The target was a stress-response A/B barrel domain-containing protein from Sporothrix, or possibly one domain of it. The site combined a helical stretch, including Lys81, Gln87, Leu90, Arg91 and Phe94, with a strand running from Glu98 to Thr102.

Target sequence: MTITHVVLLQFKDSADAEGLKAGLEQFLNLTQTCVHPTTQKPYVLSMQGGKDTSIEHFQNGHTHAFVAEFATVEDLEYYVKEDPVHQAFLRDTFPLVEKITTMNFESGKL

Starting binder, a nanobody, numbered sequentially along the chain: EVQLVESGGGLVQAGGSLRLSCVASGITLRGRFLAWYRQPPGNERDWVATIPDEGTIDADSVKGRFTVSRDNAKNTLYLQMNSLEPEDTATYYCWDMNDPIWGQGTLVTVSS

Predicted complex (target, then binder):
Amino acid sequence: MTITHVVLLQFKDSADAEGLKAGLEQFLNLTQTCVHPTTQKPYVLSMQGGKDTSIEHFQNGHTHAFVAEFATVEDLEYYVKEDPVHQAFLRDTFPLVEKITTMNFESGKL
Amino acid sequence: EVQLVESGGGLVQAGGSLRLSCVASGITLRGRFLAWYRQPPGNERDWVATIPDEGTIDADSVKGRFTVSRDNAKNTLYLQMNSLEPEDTATYYCWDMNDPIWGQGTLVTVSS
């Protein structure tokens, strides 16, 4: 069973456009750059994301969304707590972020 | 009403230390992404650090000198600042990244 990790972001109006684009591309590329410490192989199963295109105005200010998949809770915990590639990404990204919302779920568990 | 109130600022000599506090009311800080920002005189607010659920991600300019922590029982975020430099002079703000709200700020002045 997989764990889905959802991230909704509002980027600052003042965020530099080229820096923002680079950061978003880096976010999508974490499936390639994040590797498990024991296997040294990629463990982020997928990463999808993009700019909000909603027309109903219920995005609550969020400008972008990203959805990642992990095989286990342990992989997700390593990703959020320990992975140095992810931590470096956060250091480059948090200065550009106004607002963040995250949620995790297993599909079909209600 | 939700409020974030910073305190602990003041005048300190270069090389000194200060501990800032940010007390929240109207919300519970546990489980939130929280940040410290600072605004030097005449400049924009600069990101200092973010504390997700655990651990911190620090700006390069303060890495190794500042430590962010939280005490969920006291609903308080802390910033321990060591080896202060005149360039650290700024108004320091805490920030709730889940539901963006600024505190009032606390002024830190570092004299040479």

All structures and binding effects here were computed, not measured in a laboratory. Each round edited the baseline, meaning the best design up to that point.

## Round 1: positions 52, 55 and 95

The edits were glycine in place of Pro52 and leucine in place of Gly55, both in CDR2, and arginine in place of CDR3's Trp95. Only Trp95 had steady contact, against the target's Glu98. The predicted binding call was a gain, and all three edits were kept.

Arg95 formed a salt bridge with that glutamate, Leu55 covered the target's Leu90 and Phe94, and Gly52 made no lasting contact. Charge pairing and added hydrophobic contact could both have helped.

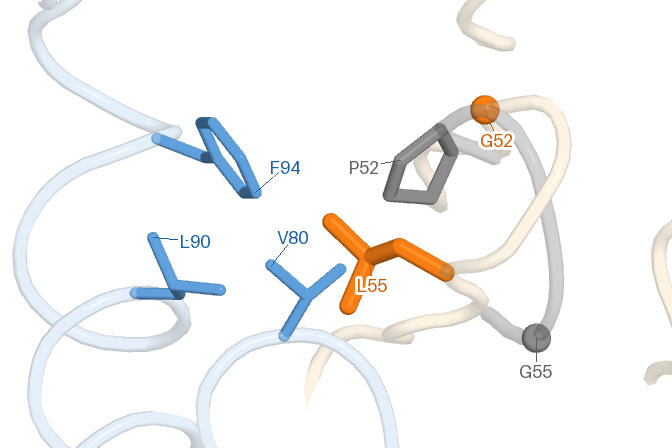
Leucine replacing Gly55 and glycine replacing Pro52 near the target's Val80, Leu90 and Phe94, with old side chains gray, new ones orange and target residues blue. In every panel, a dashed line is a polar contact in that particular model; the text counts only contacts that most of the models share.

## Round 2: positions 54 and 95

Aspartate went in place of CDR2's Glu54, and tryptophan in place of Arg95. The old residues had salt-bridged the target's Lys81 and Glu98, respectively. The verdict was reduced predicted binding, so the baseline stood.

Asp54 kept its bridge, whereas Trp95 could only lean on the target's Glu98 and hydrogen-bond to its backbone. The missing positive charge was the likelier cause.

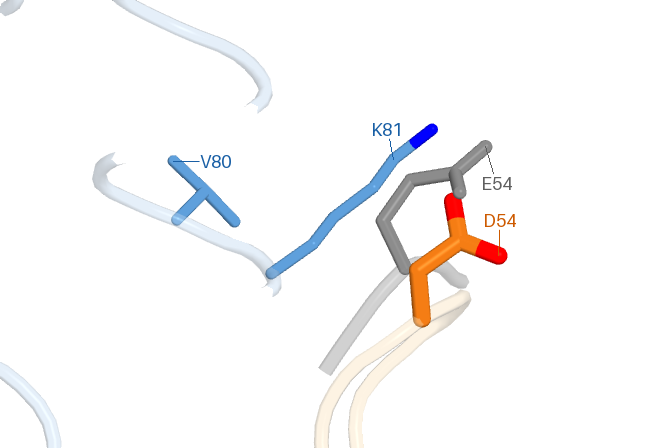
Aspartate replacing Glu54 near the target's Val80 and Lys81.

## Round 3: position 33

Tryptophan went in place of CDR1's Phe33, which had rested on the target's Ile100 and Thr102. This variant was predicted to perform better and became the baseline.

Trp33 kept both contacts and added a hydrogen bond to the target's Thr102. An indole offers a broad nonpolar face plus an NH donor, which probably suited this mixed surface.

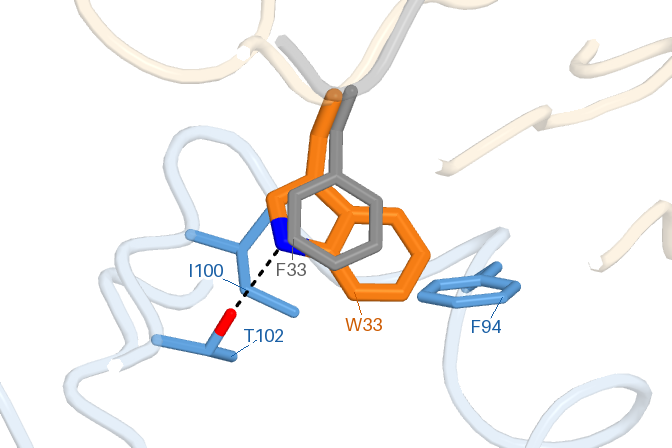
Tryptophan replacing Phe33 beside the target's Phe94, Ile100 and Thr102.

## Round 4: positions 54, 57 and 98

The edits were isoleucine in place of Glu54, leucine in place of CDR2's Ile57, and histidine in place of CDR3's Asn98. On the target, Glu54 had paired with Lys81, Ile57 had covered Gln87, Leu90, Arg91 and Phe94, and Asn98 had grazed the strand. Together they sharply lowered predicted affinity and were dropped.

Ile54 could not form a salt bridge, Leu57 lost the target's Gln87, and His98 remained marginal. Their individual costs could not be separated.

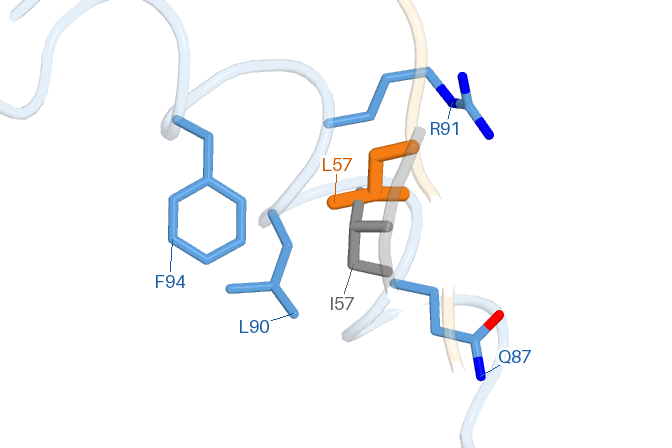
Leucine replacing Ile57 against the target's Gln87, Leu90, Arg91 and Phe94.

## Round 5: position 97

Glutamate went in place of CDR3's Met97, which had lain against the target's Val97 and Glu98 and shared a backbone hydrogen bond with its Ile100. Predicted affinity fell, and methionine stayed.

The backbone bond survived, but the side-chain packing vanished, and new hydrogen bonds elsewhere did not compensate. A carboxylate probably fitted poorly beside a valine and another acid.

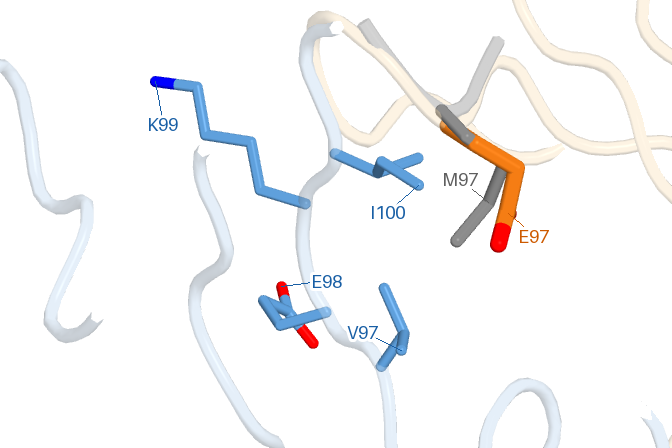
Glutamate replacing Met97 near the target's Val97, Glu98, Lys99 and Ile100.

## Round 6: positions 56 and 100

Valine went in place of CDR2's Thr56, which had no steady contact, and alanine in place of CDR3's Pro100, which had touched the target's Lys99. The computed call was a gain, and both edits were carried forward.

Val56 also stayed clear, and Ala100 only brushed the strand, while Arg95 added packing against the target's Glu98. Removing proline may have let CDR3 settle, but the contacts explained little.

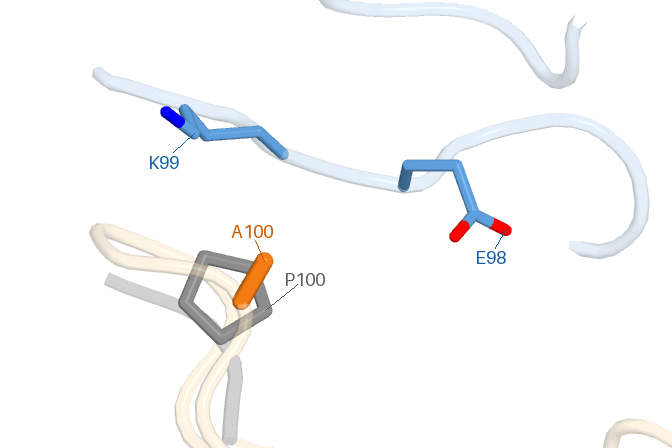
Alanine replacing Pro100 near the target's Glu98 and Lys99.

## Round 7: position 50

Tyrosine went in place of CDR2's Thr50, which had sat against the target's Phe94. The verdict was greatly reduced predicted binding, and threonine stayed.

Tyr50 gained a hydrogen bond to that phenylalanine's backbone, but the binder's Trp47 lost its contact there, and Trp33 lost the target's Thr102. The ring may have crowded both tryptophans.

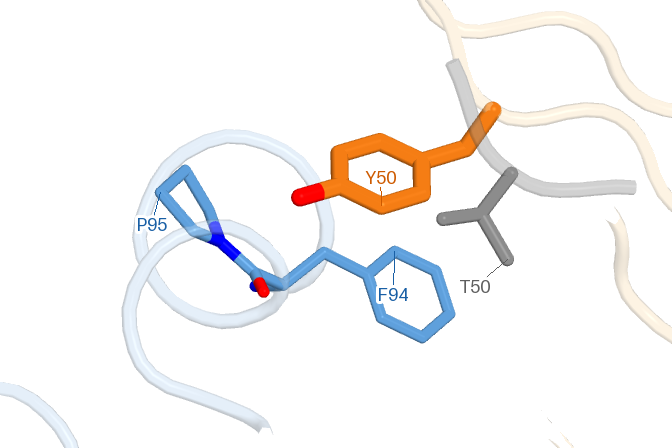
Tyrosine replacing Thr50 beside the target's Phe94 and Pro95.

## Round 8: position 50 again

Asparagine went in place of Thr50, again at the contact with the target's Phe94. The variant was predicted to perform worse than the baseline and was set aside.

Asn50 still reached that ring, yet Trp33 again lost the target's Thr102. Even a modest change here disturbed a neighbor, suggesting that threonine's compact, branched shape mattered.

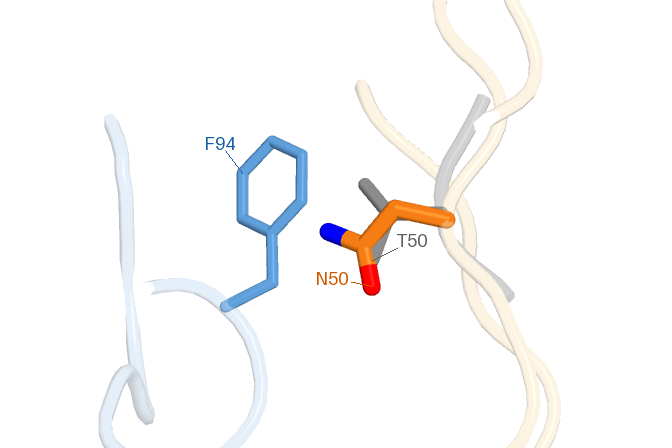
Asparagine replacing Thr50 against the target's Phe94.

## Round 9: positions 54, 58 and 99

The edits were tyrosine in place of Glu54, serine in place of CDR2's Asp58, and asparagine in place of CDR3's Asp99. These had, respectively, bridged the target's Lys81, made a backbone hydrogen bond to its Arg91, and skimmed its Lys99. The combination lowered modelled affinity and was not kept.

Ser58 and Asn99 preserved the old contacts, while Tyr54 merely lay against the target's Lys81. The lost salt bridge was a plausible cause, though all three edits removed negative charge near basic target residues.

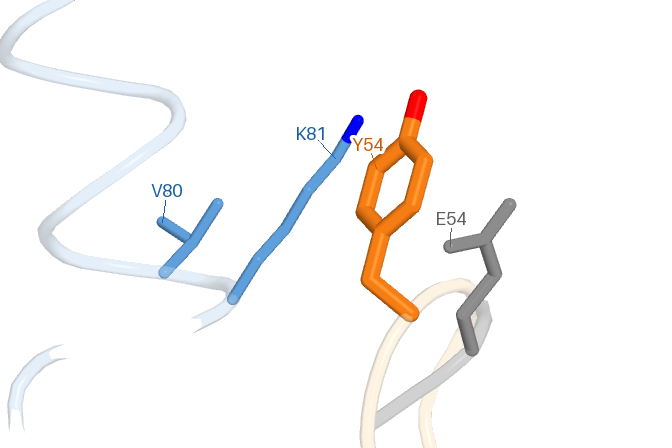
Tyrosine replacing Glu54 near the target's Val80 and Lys81.

## Round 10: positions 50 and 100

Leucine went in place of Thr50, on the target's Phe94, and serine in place of Ala100, at the fringe of its Glu98 and Lys99. Predicted affinity fell, leaving the baseline unchanged.

Ser100 settled against the target's Lys99. Leu50 touched its Phe94, but the binder's Ile57 no longer did. This fitted the idea of tight space around position 50, although serine may have contributed.

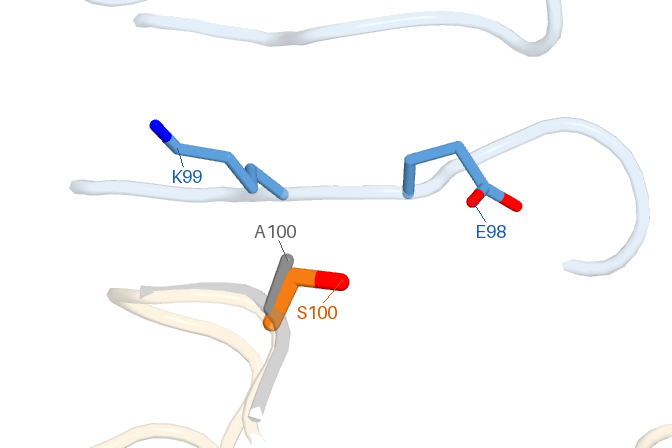
Serine replacing Ala100 near the target's Glu98 and Lys99.

## Round 11: position 58

Tyrosine went in place of Asp58, whose backbone had hydrogen-bonded to the target's Arg91. The predicted call was essentially no change, so aspartate stayed.

Tyr58 made only glancing contact, but the binder's Lys63 no longer sat close to that arginine. Relief of charge repulsion may have offset the lost bond.

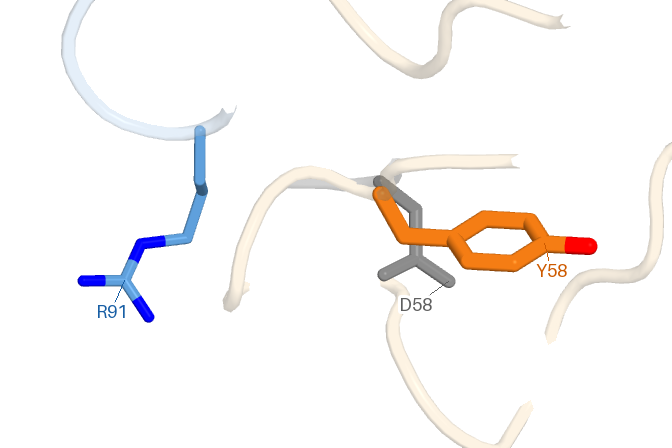
Tyrosine replacing Asp58 near the target's Arg91.

## Round 12: positions 54, 57 and 99

The edits were tyrosine in place of Glu54, phenylalanine in place of Ile57, and leucine in place of Asp99. The originals had paired with the target's Lys81, covered its helix, and grazed its Lys99, respectively. The verdict was much weaker predicted binding, and none was kept.

Phe57 retained the helix contacts, but the salt bridge disappeared, Leu99 had no steady partner, and Trp33 lost the target's Ile100 and Thr102. Extra bulk may have shifted the binder.

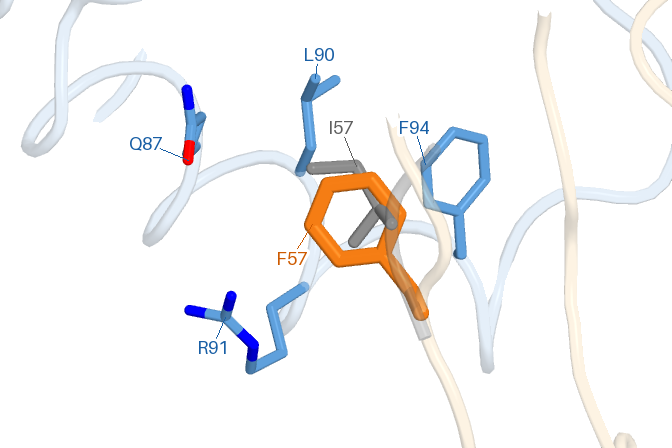
Phenylalanine replacing Ile57 against the target's Gln87, Leu90, Arg91 and Phe94.

## Round 13: positions 57 and 100

Valine went in place of Ile57, on the target's helix, and glycine in place of Ala100, which had just reached the strand. The variant was predicted to perform on par with the baseline, which was retained.

Val57 gave up the target's Gln87 but held Leu90, Arg91 and Phe94, and Gly100 stayed peripheral. The Gln87 contact therefore seemed dispensable.

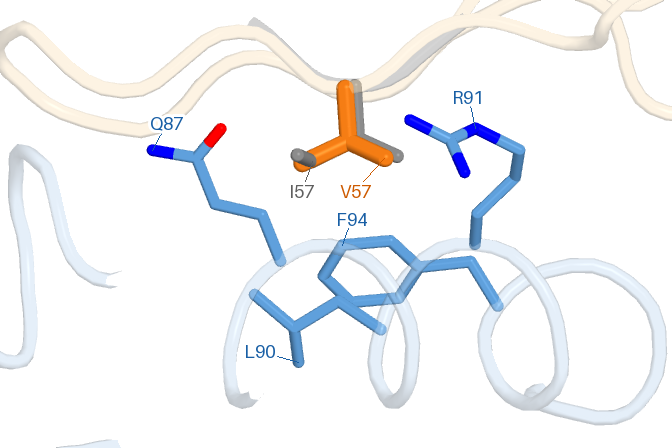
Valine replacing Ile57 beside the target's Gln87, Leu90, Arg91 and Phe94.

## Round 14: positions 57 and 95

Valine again went in place of the helix-facing Ile57, now with glycine in place of Arg95, the partner of the target's Glu98. These edits lowered predicted affinity and were discarded.

Val57 behaved as before, but Gly95 made no steady contact, and Met97 also lost the target's Glu98. Since valine had been tolerated in round 13, removing arginine was the likely cause.

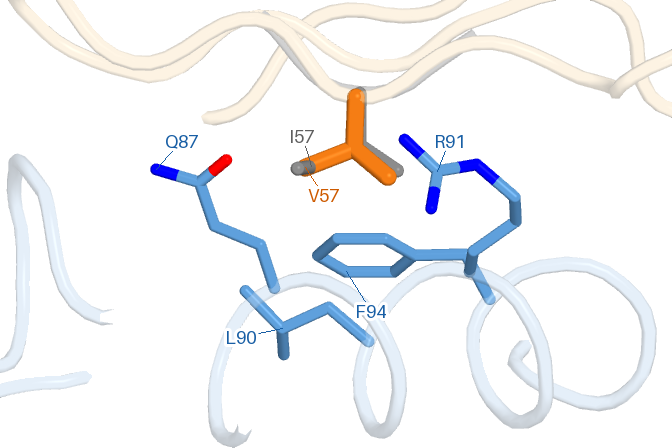
Valine replacing Ile57 near the target's Gln87, Leu90, Arg91 and Phe94.

## Round 15: positions 95 and 100

Tryptophan went in place of Arg95 and proline in place of Ala100, restoring two starting residues. Arg95 had bridged the target's Glu98, while Ala100 had brushed the strand. Computed affinity fell steeply, and the baseline stood.

Pro100 regained packing on the target's Lys99, but Trp95 hardly reached its Glu98, and Trp33 lost its Thr102. A missing charge pair and a stiffer loop may have compounded each other.

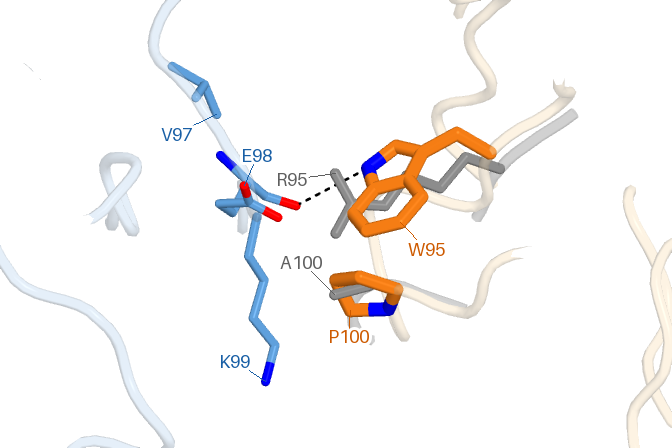
Tryptophan replacing Arg95 and proline replacing Ala100 near the target's Val97, Glu98 and Lys99.

## Round 16: positions 33 and 57

Threonine went in place of both Trp33, which had spanned the target's Phe94, Ile100 and Thr102, and Ile57, which had covered its helix. The predicted call was a large loss, and neither edit was kept.

Thr33 reached only the target's Ile100, and Thr57 only its Phe94. These small, polar side chains probably left too much nonpolar surface uncovered.

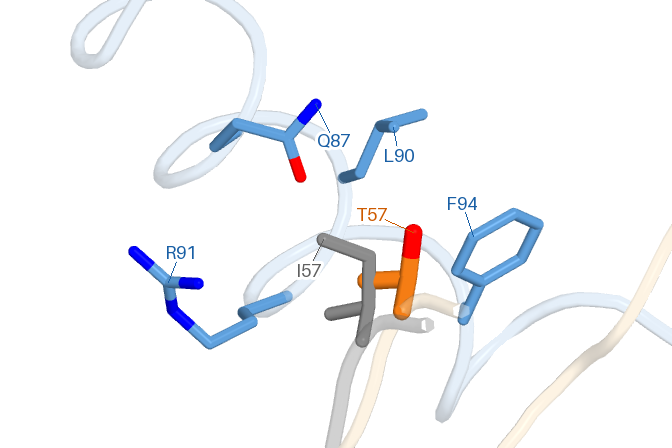
Threonine replacing Ile57 near the target's Gln87, Leu90, Arg91 and Phe94.

## The resulting design

The best design came from round 6 and was predicted to bind far better than the start, with a confidently modelled interface. It carried Trp33, Gly52, Leu55, Val56, Arg95 and Ala100.

Final sequence: EVQLVESGGGLVQAGGSLRLSCVASGITLRGRWLAWYRQPPGNERDWVATIGDELVIDADSVKGRFTVSRDNAKNTLYLQMNSLEPEDTATYYCRDMNDAIWGQGTLVTVSS

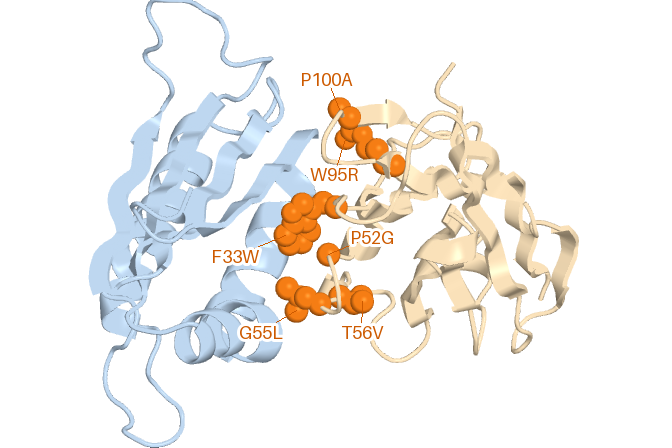
The final complex, with the target pale blue, the binder pale orange and side chains that differ from the start shown as orange spheres.

The predictions favored a close-fitting, largely hydrophobic cluster around the target's Phe94: tryptophan at binder position 33, also hydrogen-bonding to the target's Thr102, threonine at 50, and isoleucine or valine at 57. Framework Trp47 completed that cluster but was never varied. Methionine was preferred over glutamate at binder position 97, beside the strand.

Around this core, they favored complementary charges, with Arg95 facing the target's Glu98 and an acid at 54 facing its Lys81, although those positions were only changed alongside others. Framework Asp60 also paired with the target's Arg91, untested. Binder position 58 tolerated tyrosine, and 100 appeared to suit alanine or glycine. The predictions argued against enlarging Thr50, putting small polar residues at both 33 and 57, or trading the salt bridges at 54 and 95 for packing alone.